# Reading a nanobody's interface with methylmalonyl-CoA epimerase

The surface this nanobody covers on a Chloroflexota methylmalonyl-CoA epimerase is mostly β-strand, bordered by loops, with many acidic side chains and some nonpolar ones. The structures and binding effects described here all come from computation, not from measurement.

Target sequence: MPFKIDHIAIVVENIEDALHVYRDALGLPLERIEDVPIEGVRTAFLPLPNGGGEIELVQPTQPDTGVAKFLRKRGEGIHHICLTVNDIEAAMRTLSARGLQVLEETPRLGAQGQKYVFIHPKSAHGVLLELYEKPE

Starting nanobody: QVQLVESGGGLVQPGGSLRLSCVASGFTFSNYAMNWFRQAPGKEREFVAGVYSGGGYTYYADSVKGRFTVSRDDAKNTVYLQMNSLKPEDTGVYYCKRREGKYYSALWGQGTQVTVSS

Predicted starting complex, target first:
């Protein structure tokens, strides 16, 4: 079951403009920026101190991606909240039994082999939730 | 091609100093956090120091705090490790690393040997 916020992803029109708020005004350090042409995004990563998770600023770089469509339809704003769990498959079983719509039948794998799933926003009052497997 | 190339290693006496360099190519260096690791014979690689994008934040292993300084020059695509007050236990191969990210695996250099011996 969830024990930590891994990240909050925020769609922005322009990362440099958003950094004036998140890095310069709020003082969150910018760890890195990743350009990911195959996913059509550029993402800035700003960790909170003391393991408090991170802010991810996501800028679309191509017009026909899900992030680009989100920006056109909804404007800038929170895209999803990611929570960490110790055991993704047990969490999927428990949450499905509790009536949440888990979108995947089996966990997806990230670039480093990390397991994750999404929960449909209709199960979470309009918020797209991501679950991410990490050891506690 | 994407690569990291370390240099500046060598033989030095205890108490001495060395400056390591790592030159990056094939990616937008200024966007990434960069780390230094080291590996002594028969041991695992261990974290030494890191620097965030743009140089705004640096962090160190406890064993090197106050003696080592990490920095970067994004115009030269280079990260540096200034090592002062060197000790025999600092001996090892020093590796430059571009940290793994959400969309990318870690990138490692080939390493440069540092030997601290009287």
């Amino acid at each position: 079951m969830p024990f930590k916020i891994d990240h909050i992803a925020i769609v922005v029109e322009n990362i440099e403009d958003a950094l004036h708020v998140y890095r310069d005004a709020l003082g969150l350090p910018l760890e890195r920026i990743e350009d990911v042409p195959i996913e059509g995004v550029r993402t800035a990563f700003l960790p909170l101190p003391n393991g408090g998770g991170e802010i991810e600023l996501v800028q679309p770089t191509q017009p026909d991606t899900g992030v680009a469509k989100f920006l056109r339809k909804r404007g800038e704003g929170i895209h999803h909240i990611c929570l960490t769990v110790n055991d993704i498959e047990a969490a999927m079983r428990t949450l499905s039994a509790r009536g949440l719509q888990v979108l995947e039948e089996t966990p997806r794998l990230g670039a480093q082999g990390q397991k994750y799933v999404f929960i449909h926003p209709k199960s979470a009052h309009g918020v797209l939730l991501e679950l991410y497997e990490k050891p506690e | 091609q994407v690569q990291l190339v370390e240099s500046g290693g060598g033989l030095v006496q205890p108490g001495g100093s060395l400056r390591l360099s790592c030159v990056a190519s094939g990616f937008t260096f200024s966007n990434y956090a960069m780390n230094w690791f080291r590996q002594a014979p028969g041991k695992e690689r261990e974290f030494v120091a890191g620097v965030y994008s743009g140089g705004g934040y640096t962090y160190y292993a406890d064993s090197v705090k106050g003696r080592f300084t990490v920095s970067r020059d994004d115009a030269k695509n280079t990260v540096y490790l200034q090592m002062n007050s060197l000790k025999p236990e600092d001996t090892g191969v020093y590796y430059c690393k571009r940290r793994e990210g959400k969309y990318y695996s870690a990138l490692w250099g080939q390493g440069t040997q540092v030997t601290v011996s009287s």

Numbering runs sequentially along each chain and follows no antibody scheme. Every swap is in the nanobody, and each mutant is compared with the working design, the best one so far.

## CDR3 against the target's strands

Q: The nanobody's K102 forms a salt bridge with target E56, rests against F45 and hydrogen-bonds to E34 through its backbone. What does K102I do?

A: The mutant is predicted to bind much more weakly, and it has no reliable placement on the target. Isoleucine is short, branched and uncharged, so it probably cannot replace lysine's reach toward E56.

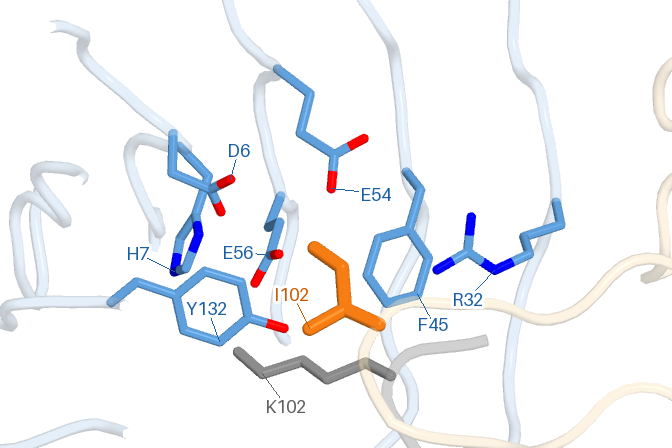
K102I laid onto the earlier design's pose near target F45, E54 and E56, with the old side chain gray, the new one orange and target residues blue. In every panel, a dashed line is a polar contact in that particular model; only those that persist from model to model count as bonds in the text.

Q: Next door, G101 makes a backbone hydrogen bond to target Q112. How does G101P fare?

A: This swap is expected to hurt badly, leaving the complex too uncertain to read contacts from. Proline adds bulk and restricts the backbone, which may prevent a loop shape that glycine allows.

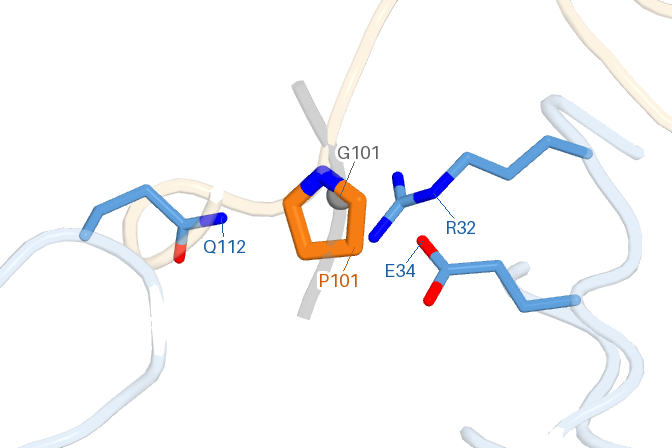
G101P laid onto the earlier design's pose, with target R32, E34 and Q112.

Q: Y103 lies against target E34, V36 and E39, and its backbone bonds to E34. What happens when Y103F removes the hydroxyl?

A: Predicted binding is about the same, so tyrosine stays. Phenylalanine keeps the E34 and V36 contacts but loses E39, while the nanobody's Y57 meets target P29. The hydroxyl appears to contribute little.

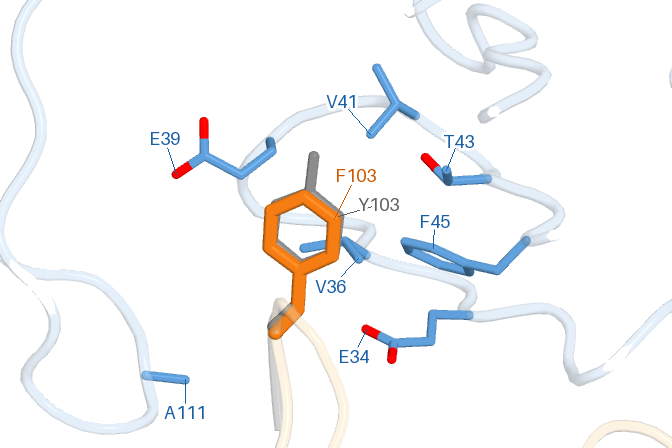
Y103F beside target E34, V36 and E39.

Q: Back at K102, with its contacts to target E34, F45 and E56, what comes of K102R?

A: The mutant is predicted to bind more tightly and becomes the working design. Arginine keeps those contacts, adds hydrogen bonds to target H7 and Y132, and leans on the Y132 ring. Its broad guanidinium group can serve several partners at once, which likely explains the gain. Elsewhere, the nanobody's Y57 gains target P29, its E100 and G101 lose their contacts with Q112, and its Y104 no longer rests on D35.

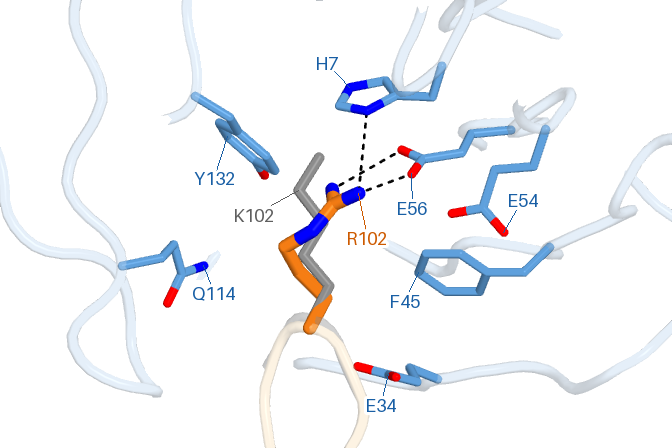
K102R among target H7, F45, E56 and Y132.

## CDR2 and the loop patch

Q: The nanobody's Y52 covers target P29, L30, E31 and P47. What is the effect of Y52L?

A: Much weaker binding is predicted, with no dependable binding arrangement. Leucine is hydrophobic, but it probably cannot cover this proline-containing patch as a flat ring does.

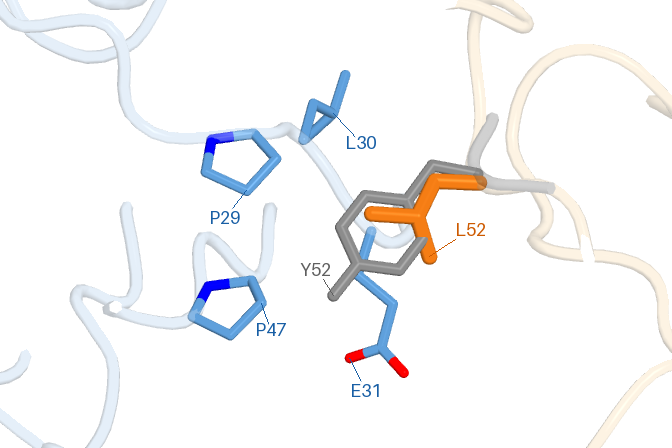
Y52L with target P29, L30, E31 and P47.

## Along CDR3

Q: R102 now engages target H7, E34, F45, E56 and Y132. How does R102H compare?

A: Histidine is expected to hurt greatly, and the nanobody's position on the target becomes uncertain. Histidine can hydrogen-bond, but it is shorter and mostly neutral, so it likely offers E56 too little.

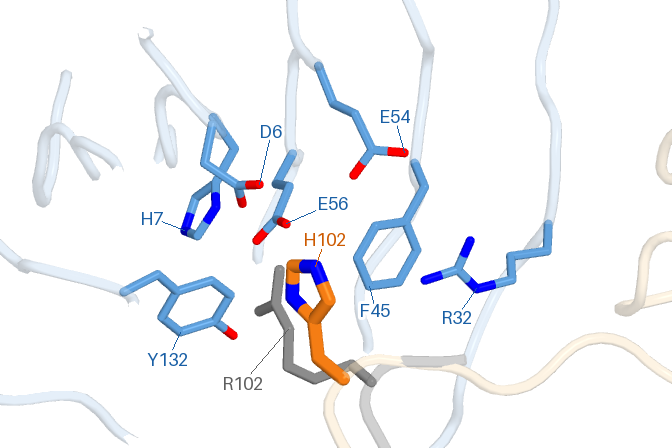
R102H near target H7, F45, E56 and Y132.

Q: S105 hydrogen-bonds to target Q112. What does S105K change?

A: The prediction hardly moves, and serine is kept. Lysine only grazes Q112, while the nanobody's E100 and G101 regain their contacts with that residue. The serine's bond seems dispensable, or is offset by those neighbors.

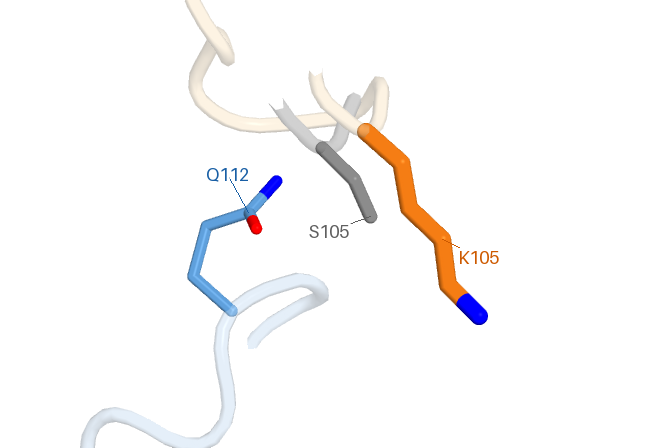
S105K next to target Q112.

Q: In the working design, Y103 rests on target E34 and V36 and keeps its backbone bond to E34. What about Y103R?

A: This mutant is predicted to bind far more weakly and yields no trustworthy complex. Since phenylalanine is tolerated, the site probably wants a ring against V36 and E34. Nearby acidic residues do not guarantee a home for a positive charge.

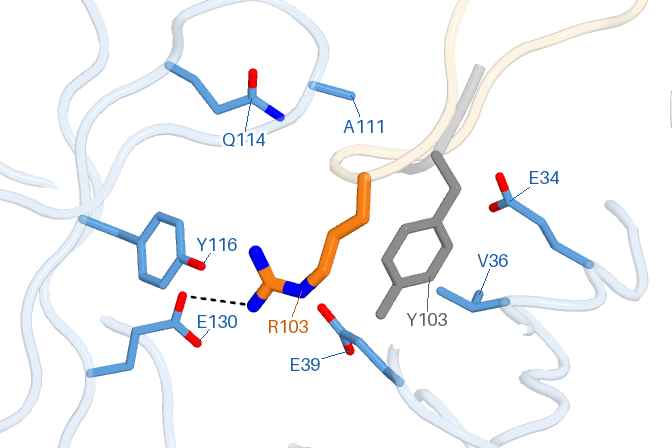
Y103R with target E34, V36 and E39.

Q: Y104 hydrogen-bonds to target R32, lies against E34 and makes a backbone bond to Q112. Where does Y104T lead?

A: The swap is expected to help, and it joins K102R in the working design. Threonine gives up R32 and Q112 but hydrogen-bonds to E34 through both backbone and side chain. The nanobody's R102 also gains a salt bridge with target D6. A short hydroxyl-bearing side chain suits a nearby carboxylate, and it may let the whole loop sit better.

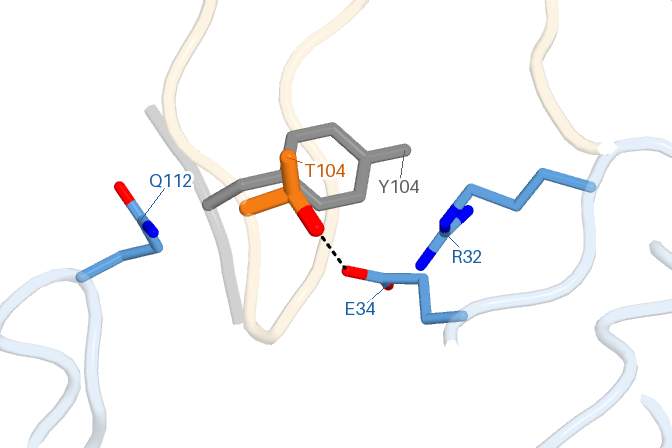
Y104T with target R32, E34 and Q112.

Q: S105 now only brushes target Q112. How does S105P turn out?

A: No real change in binding is predicted, so serine remains. Proline is just as marginal at Q112, and a backbone hydrogen bond appears between the nanobody's A33 and target E31. With lysine also tolerated, position 105 looks peripheral.

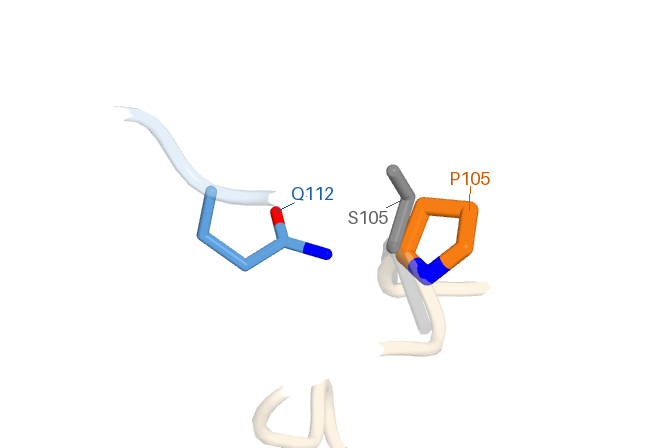
S105P beside target Q112.

## Across the three CDRs

Q: In CDR2, S53 touches target L30 and pairs backbone to backbone with E31. What follows from S53V?

A: It is expected to hurt considerably. Valine still touches L30, but its backbone bond shifts from E31 to L30. The nanobody's Y32 and A33 gain contacts with target R32 and E31, respectively. The branched side chain may displace the backbone pairing, a cost those extra contacts do not appear to repay.

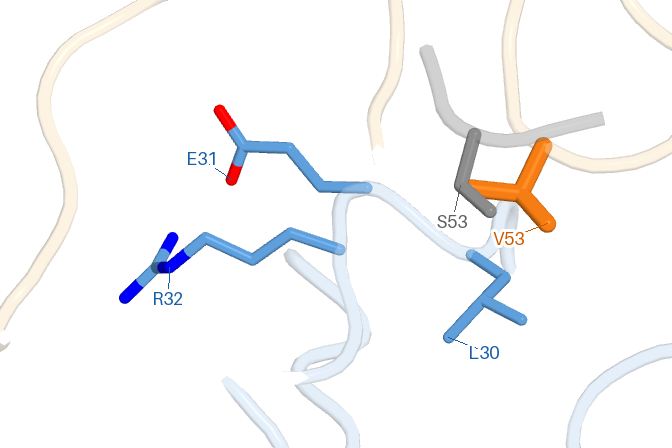
S53V against target L30, E31 and R32.

Q: In the working design, R102 forms salt bridges with target D6, E54 and E56, alongside its contacts with H7, E34, F45 and Y132. What does reversing the charge with R102D do?

A: The mutant is predicted to bind much more weakly. Aspartate keeps E34 and F45 and finds a salt bridge with target R32, but it loses the rest and puts a negative charge near E56. The nanobody's E100 and G101 return to target Q112. Together with isoleucine and histidine, this suggests the site needs a long, positively charged side chain.

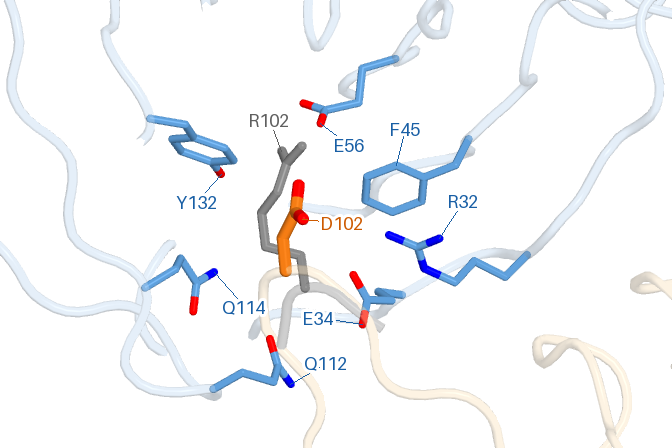
R102D with target R32, E34, F45 and E56.

Q: In CDR1, N31 rests on target I33 and pairs with its backbone. What is the result of N31G?

A: A large drop in binding is predicted. The backbone bond survives, but the packing against I33 is gone. That loss, plus glycine's flexibility, may loosen CDR1, though the contacts alone hardly explain so large an effect.

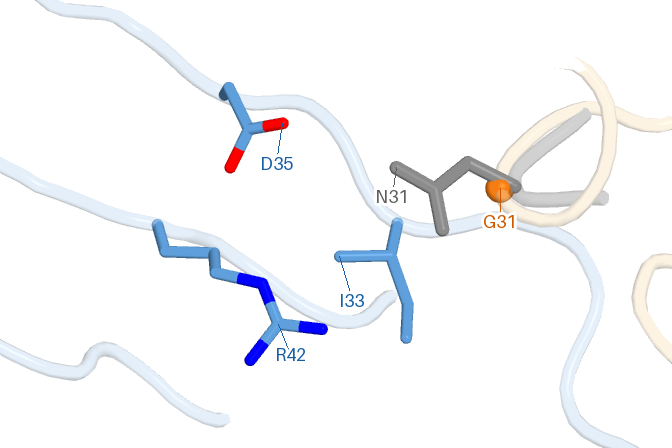
N31G near target I33, D35 and R42.

Q: G101 now sits at the fringe of target R32, E34 and Q112. How does G101S play out?

A: Serine is expected to hurt severely. It hydrogen-bonds to target E34 and, through its backbone, to Q114, and the nanobody's Y32 and A33 gain contacts too. However, the neighboring R102 loses its backbone bond to target E34, its packing against F45 and its hydrogen bond to Y132. As with proline, replacing glycine probably distorts the loop that positions residue 102.

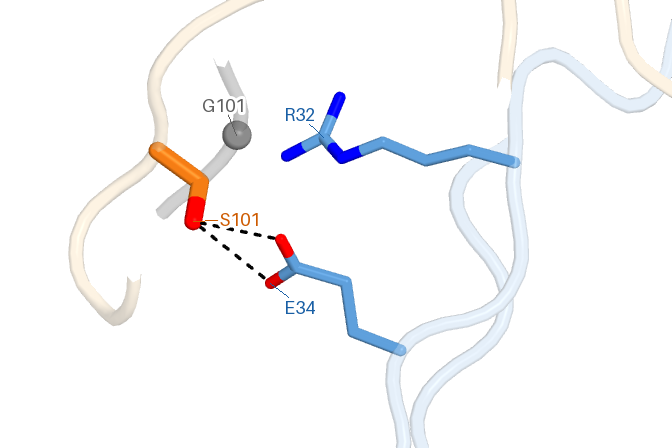
G101S with target R32 and E34.

## The ring at position 52

Q: Y52 still covers target P29, L30, E31 and P47. What does Y52F do here?

A: The mutant is predicted to bind more weakly, so tyrosine stays. Phenylalanine touches the same residues, while the nanobody's R102 loses its salt bridge with target D6. The local contacts do not show why the hydroxyl matters, although a subtle shift in seating is possible.

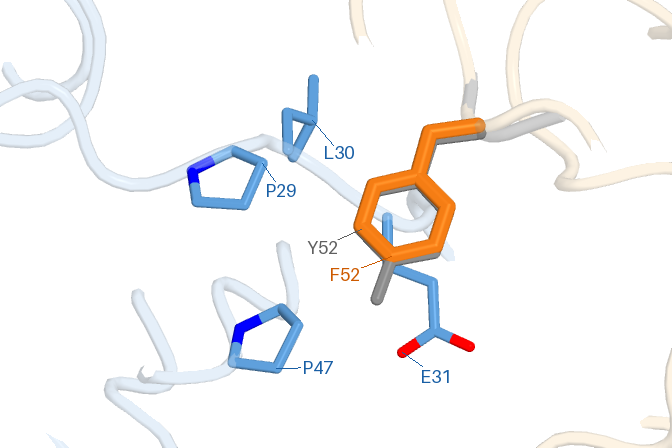
Y52F over target P29, L30, E31 and P47.

Q: Starting again from Y52 on that same patch, how does Y52W fare?

A: Tryptophan is expected to hurt, and it is not carried forward. It keeps target P29, E31 and P47 but loses L30. Both alternative rings cost less than leucine did, suggesting that the patch favors an aromatic residue and fits tyrosine best among those tried.

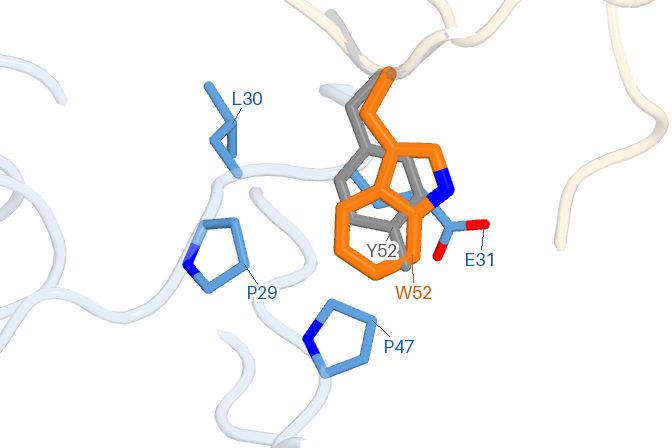
Y52W with target P29, L30, E31 and P47.

## What this target wants

The best design overall is K102R+Y104T. It is predicted to bind much more tightly than the starting nanobody, with moderate confidence in the modelled interface.

Final nanobody: QVQLVESGGGLVQPGGSLRLSCVASGFTFSNYAMNWFRQAPGKEREFVAGVYSGGGYTYYADSVKGRFTVSRDDAKNTVYLQMNSLKPEDTGVYYCKRREGRYTSALWGQGTQVTVSS

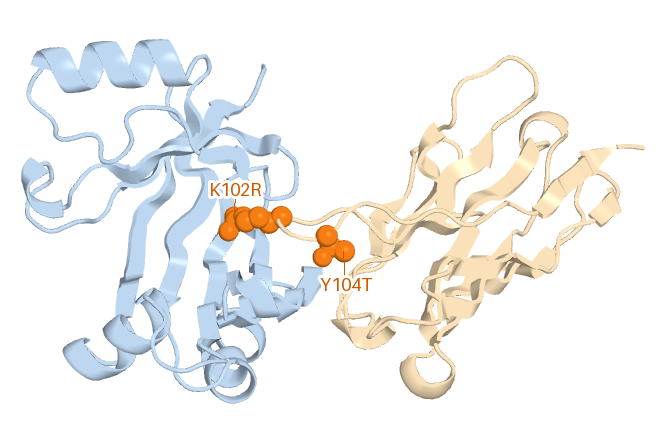
The whole final complex, with the target pale blue, the nanobody pale orange and the side chains of K102R+Y104T as orange spheres.

The predictions favor a long, positive side chain at nanobody position 102, ideally arginine, reaching target D6, E54 and E56 and hydrogen-bonding to H7 and Y132. They favor glycine at 101 to shape the loop, tyrosine or phenylalanine at 103 against target V36, and threonine at 104 to hydrogen-bond with E34. Position 105 accepts both swaps tried.

Outside CDR3, they favor the nanobody's Y52 over the target's P29, L30 and P47 patch, with S53 and N31 pairing to the backbone of target E31 and I33. The nanobody's R99 also forms a salt bridge with target E31, though no mutant tests it.

The changes predicted to hurt most are a short, neutral or acidic residue at 102, proline or serine at 101, arginine at 103, leucine at 52, valine at 53 and glycine at 31. New contacts are a poor guide on their own when they come at the expense of R102 or the backbone pairing along the target's strand.